Designing a minibinder against a peptidylprolyl isomerase

The site on this peptidylprolyl isomerase from Pseudomonadota poses a mixed chemical problem. Its strands carry oily side chains beside polar ones, and the surrounding loops mingle prolines, aromatic rings and charges. A binder has to cover the greasy surfaces without leaving buried polar groups short of partners.

The target sequence: MNIYPTVLLQTPLGNITIKLFLQAAPITVTNFLHYVDKHLFDGSSIFRIVTDNNANQSEDANAKINVIQAGLPPEHPDLLAGIAHETTKETGISHLDGTISMARFEPGTADGSFFFCINNQPELDYGGRRYDDGLGFAAFGRITKGREVLDLIYQKAEQQEYLKDEITIIAITRC

The starting 73-residue minibinder: MIKMDVENMTKAELYMEAREILREFAKNKKKGIKLPESLIERLKEIAKELGVDSSVELDELIDKMIKATRPHV

Structure prediction before any mutation:
């Protein structure tokens, strides 16, 4: 139970239960749980949905992804310091369908924004081509219930990746 | 704190300082306090180095910099 903390993410479209891999990704999971325990995700949003149809190719991105991104904006006054990067090579946690992972700029900058993978996203793993530094993204858990809620959220994708109509995160709580 | 010239800063340093100024803006807005002019000028310097249009009004600059400093996937 405490080795694999579990959280409930509540949205107007339904609830998602997420298992967190504390032993494998202790820095990343501990950071995420600080936001949960402080209720900082309550009233935040799902603000970006990337699909095959709306993805824009940029100079900073070498591979298409399918994700739902959420969390706190960079100006949020209660953001914590960026955390050391835990690669999928170090943790053994791959970006599979329903994996939760941290958004970031440079390694060490992840803080309060996370995403869910839609289908397997191997280009987000260590050695993947999504980001030029080859370090991938810090996966730290997976959905255990409510995968169909991700499909409902994904269907809210717009013509551009960043939503005009953001989806509220009512709360994220321990369960 | 010692300010570095923006041209000597890494991208990560620019992003992190910009995000700190943006957090200070949000805190001050809650209190009804204006962001100090020195921080506005610093944000403009960082914006210019990151290729963000820094000639716009403060509210628009804040919005542009929030977008420019969002964590990626």

All structures and binding effects here are computed, not measured. Each trial mutates the template, meaning the best binder so far.

1. Problem: Is changing alanine 26 to threonine and arginine 70 to tyrosine harmful or helpful? Solution: Helpful, by prediction, and both enter the template. Where alanine only grazes the target's Glu75, Thr26 hydrogen-bonds to that residue's backbone and touches Pro77. In the binder's tail loop, Tyr70 keeps arginine's contacts with target Phe47 and Pro74 and adds Pro73 and Tyr162. A ring plausibly suits this ring-lined patch, though either mutation could supply the gain.

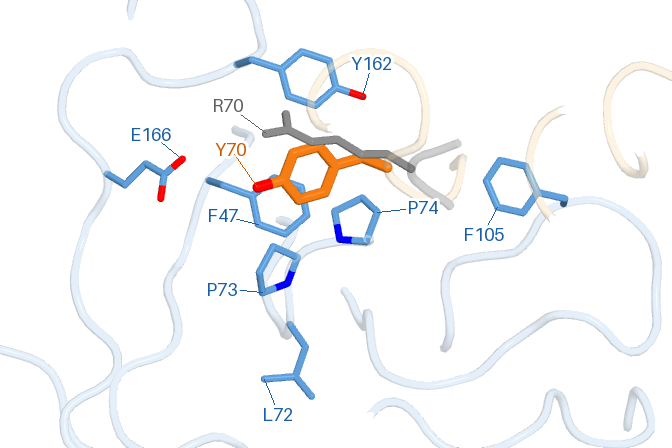
Arginine 70 to tyrosine near target Phe47, Pro73, Pro74 and Tyr162, with the old side chain gray, the new orange and target residues blue. The close-ups each come from a single predicted structure, whose polar contacts are dashed; a bond that most other predictions lack is treated as absent in the text.

2. Problem: Is arginine 23 to glutamate, with tyrosine 70 to phenylalanine, likely to strengthen binding? Solution: No, predicted binding is far weaker, and the template stands. No reliable complex emerges. Reversing the charge beside the target's Glu75 may cause repulsion, but the loss of the binder's Tyr70 hydroxyl could also matter.

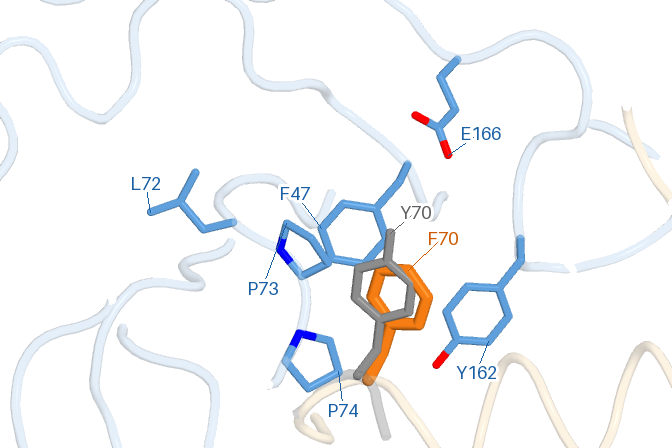
Tyrosine 70 to phenylalanine near target Phe47, Pro74 and Tyr162.

3. Problem: Does changing proline 71 to leucine and valine 73 to arginine make the binder stick better? Solution: No, modelled binding is much worse, so both are dropped. The template's Val73 nestles among target Ile65, Val67, Ala103, Phe115 and Leu124, while its Pro71 backbone hydrogen-bonds to target Gln69. The variant has no convincing placement, perhaps because that oily pocket cannot accommodate a long, charged side chain.

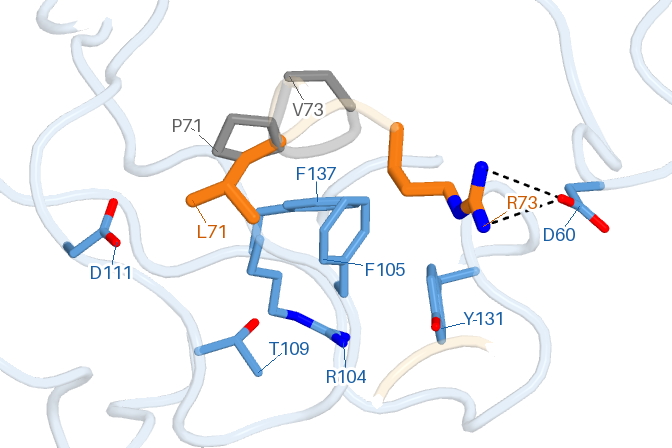
Proline 71 to leucine and valine 73 to arginine near target Arg104, Phe105 and Phe137.

4. Problem: Should methionine 4 to lysine and lysine 27 to arginine be kept? Solution: Yes; they boost predicted binding and join the template. On the binder's first helix, Arg27 retains lysine's contact with target Pro77 and adds a hydrogen bond to its backbone, a plausible source of the gain. Binder position 4 makes no lasting contact in either form.

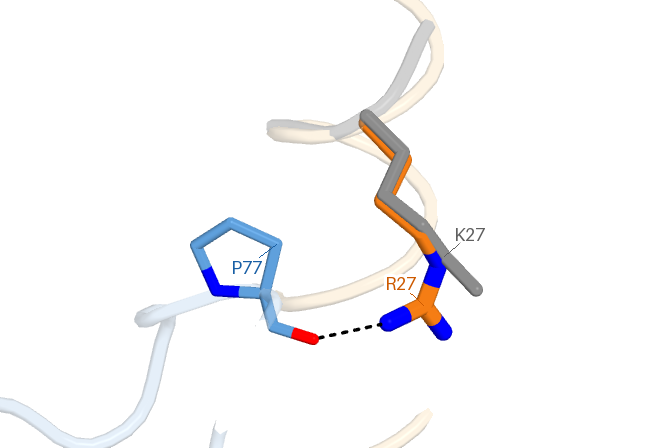
Lysine 27 to arginine beside target Pro77.

5. Problem: Is alanine 12 to valine, with glutamate 24 to valine, a downgrade from the template? Solution: Yes, a predicted downgrade, and neither is kept. Binder position 12 rests against target Glu106 either way, and position 24 has no steady partner. The contacts do not explain this result, although valine generally suits helices poorly.

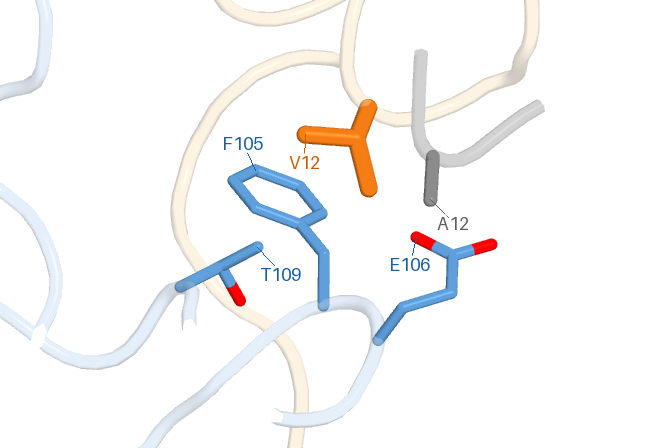
Alanine 12 to valine near target Phe105, Glu106 and Thr109.

6. Problem: Would one anticipate weaker binding from leucine 22 to methionine plus arginine 27 to lysine? Solution: Yes, weaker binding is expected, and the template stays. Methionine meets the target's Glu75 just as leucine does. Lysine still touches target Pro77 but gives up the hydrogen bond to its backbone, which may account for the decline.

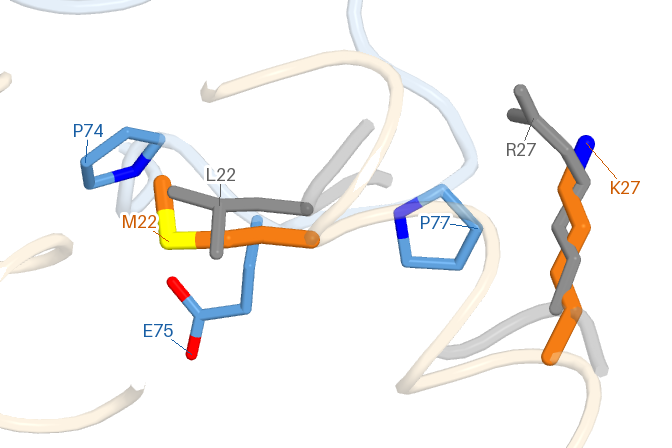
Leucine 22 to methionine and arginine 27 to lysine near target Pro74, Glu75 and Pro77.

7. Problem: Is changing arginine 27 to tyrosine and tyrosine 70 to valine harmful or helpful? Solution: Harmful, by prediction, so both are discarded. Tyr27 lets go of target Pro77, and the binder's neighbouring Thr26 loses its hold too. The smaller Val70 reaches target Phe47 and Pro74 but no longer Pro73 or Tyr162. Both patches appear to loosen.

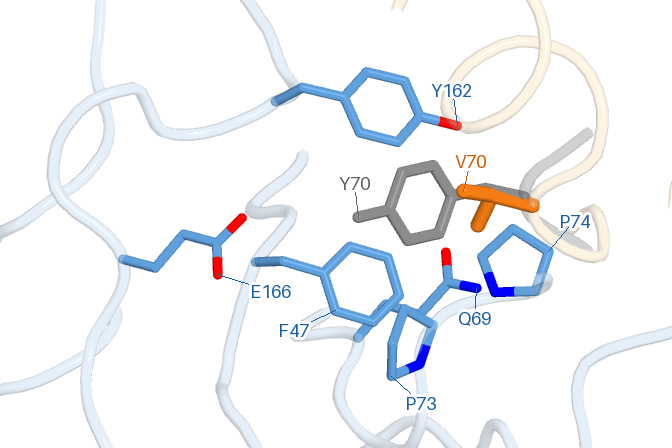
Tyrosine 70 to valine near target Phe47, Pro73, Pro74 and Tyr162.

8. Problem: Is proline 71 to isoleucine, with histidine 72 to leucine, likely to strengthen binding? Solution: No, it is predicted to weaken it, and the template is unchanged. The tail's backbone hydrogen bonds to target Gln69 and Arg104 survive. However, Ile71 loses target Ser113 and Leu72 loses target Phe105, suggesting that shape matters here beyond simple greasiness.

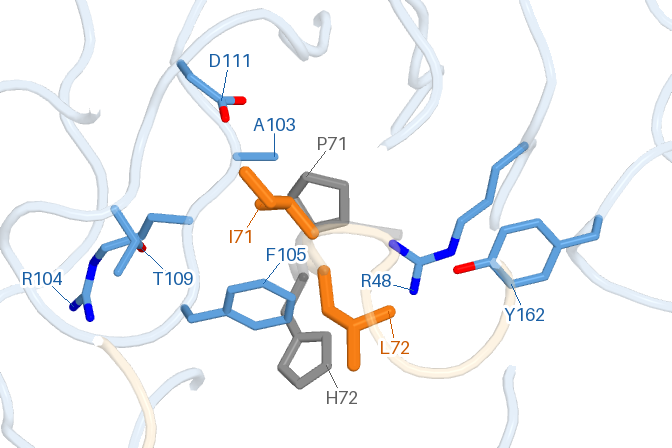
Proline 71 to isoleucine and histidine 72 to leucine near target Ala103, Arg104 and Phe105.

9. Problem: Does changing leucine 22 to serine and threonine 26 to arginine make the binder stick better? Solution: No, computed binding is far worse, and neither carries forward. Both original residues engage the target's Glu75, leucine by packing and threonine by a hydrogen bond. Serine may be too small and arginine too long, but there is no trustworthy complex to check.

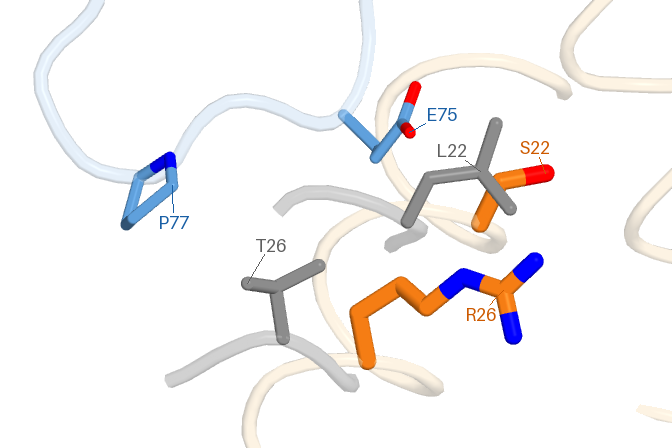
Leucine 22 to serine and threonine 26 to arginine near target Glu75 and Pro77.

10. Problem: Should tyrosine 15 to leucine and arginine 19 to valine be adopted? Solution: No; they undermine predicted binding. Leu15 still touches target Phe105, but Val19 loses that contact, only brushes target Pro74 and cannot make arginine's salt bridge to target Asp111. The binder's Arg23 takes over the bridge while leaving target His76 and Pro77, and its Arg27 loses a hydrogen bond, apparently a poor trade.

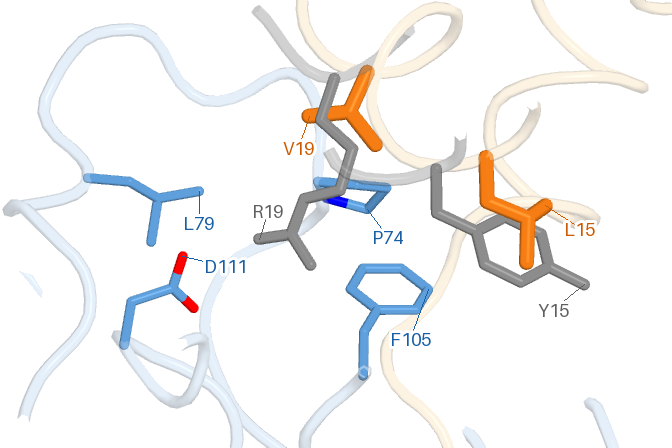
Tyrosine 15 to leucine and arginine 19 to valine near target Pro74, Phe105 and Asp111.

11. Problem: Is alanine 12 to glutamate, with isoleucine 66 to tyrosine, a downgrade? Solution: No, a predicted upgrade, and both enter the template. The binder shifts, and position 66 on its third helix trades target Pro74 and Glu75 for Tyr162. Binder Lys29 meets target Lys164, binder Asp59 forms a salt bridge with that same target lysine, and binder Asp63 reaches target Gln160. Meanwhile, the first helix leaves target Phe105 and Glu106. Aromatic packing, repulsion between the new glutamate and Glu106, or both could drive the move.

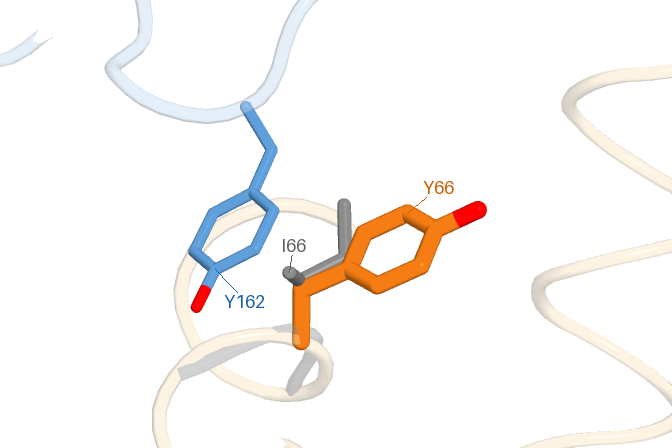
Isoleucine 66 to tyrosine beside target Tyr162, with the old binder laid onto the new pose.

12. Problem: Would one anticipate weaker binding from methionine 16 to leucine plus tyrosine 66 to isoleucine? Solution: Yes, far weaker binding is expected, so the template holds. The binder shifts again: Ile66 returns to target Pro74 and Glu75, and Leu16, unlike methionine, touches target Phe105 and Thr109. Several older contacts reappear, but those with target Gln160 and Lys164 vanish. Since binder Glu12 remains, it seems insufficient to secure the template's placement.

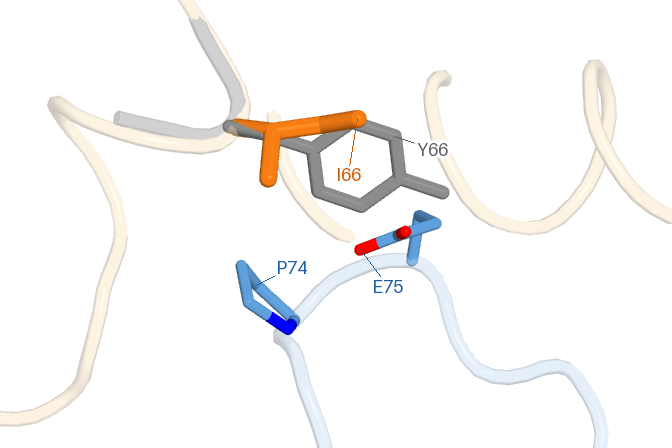
Tyrosine 66 to isoleucine near target Pro74 and Glu75, with the old binder laid onto the new pose.

13. Problem: Is changing aspartate 63 to isoleucine and valine 73 to tryptophan harmful or helpful? Solution: Very harmful, by prediction, and both are rejected. No dependable complex forms. Despite their like charges, binder Asp63 hydrogen-bonds to the backbone of target Glu161, as well as Tyr162, which isoleucine's side chain cannot do. Tryptophan may also overfill valine's pocket.

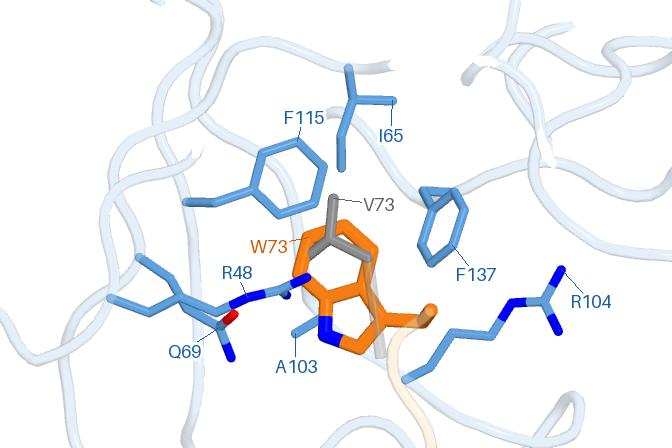
Valine 73 to tryptophan near target Ile65, Ala103 and Phe115.

14. Problem: Is glutamate 12 to valine, with histidine 72 to arginine, likely to strengthen binding? Solution: No, predicted binding falls sharply, and the template remains. Binder Glu12 has no steady partner, whereas His72 lies against target Phe105 and Tyr131 and bonds backbone to backbone with Arg104. A new arginine might repel Arg104, though the variant's placement is too uncertain to tell.

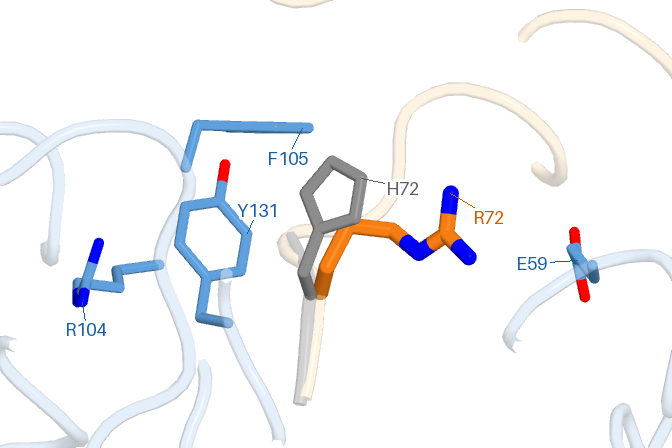
Histidine 72 to arginine near target Arg104, Phe105 and Tyr131.

15. Problem: Does changing methionine 16 to leucine and histidine 72 to arginine make the binder stick better? Solution: No, modelled binding is far worse, and neither is kept. Binder Met16 has no stable contact to lose, yet again no credible complex appears. Suspicion falls on removing histidine's ring from its aromatic neighbours, although Leu16 also features in an earlier large loss.

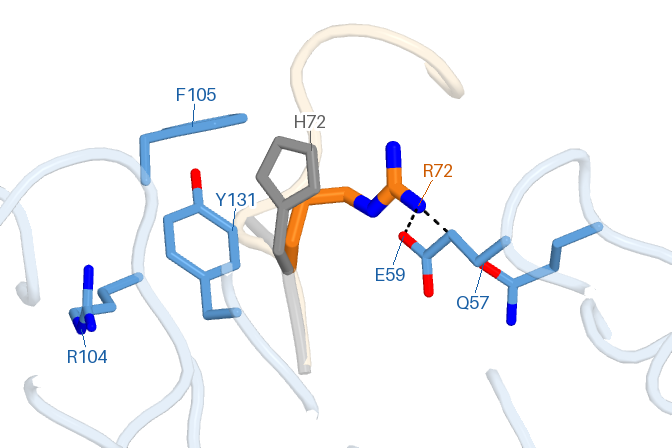
Histidine 72 to arginine near target Gln57, Glu59, Arg104, Phe105 and Tyr131.

The best design comes from trial 11 and is predicted to bind far better than the start. It carries the new residues Lys4, Glu12, Thr26, Arg27, Tyr66 and Tyr70.

Its sequence: MIKKDVENMTKEELYMEAREILREFTRNKKKGIKLPESLIERLKEIAKELGVDSSVELDELIDKMYKATYPHV

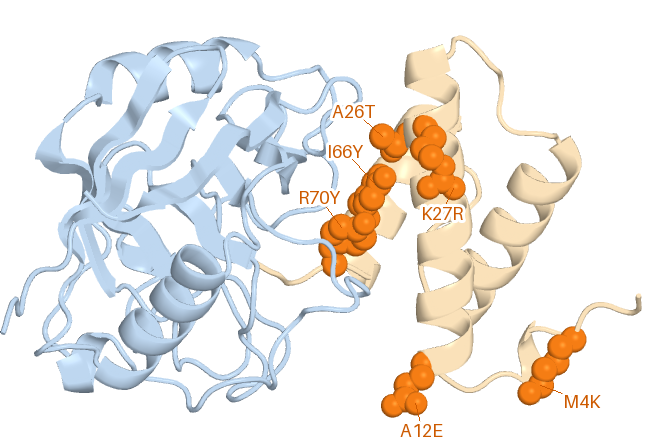
The final complex, with the target pale blue, the binder pale orange and side chains that differ from the start as orange spheres.

The predictions favor a closely fitted binder tail: Tyr70 against the target's aromatic and proline rings, Pro71 and His72 making backbone hydrogen bonds to target Gln69 and Arg104, and a small, oily Val73 in the hydrophobic pocket. On the third helix, they favor an aromatic Tyr66 against target Tyr162, a hydrogen-bond acceptor at position 63, and salt bridges from binder Asp59 and Lys67 to target Lys164 and Glu161, respectively. On the first helix, Arg19 pairs with target Glu75, while the hydrogen bonds from binder Thr26 and Arg27 belong to the earlier placement.

Because the mutations come in pairs, individual preferences remain inferences. With that caution, the predictions argue against bulky residues at binder position 73, arginine at 72, an acid at 23, and replacing Tyr66, Tyr70 or Pro71.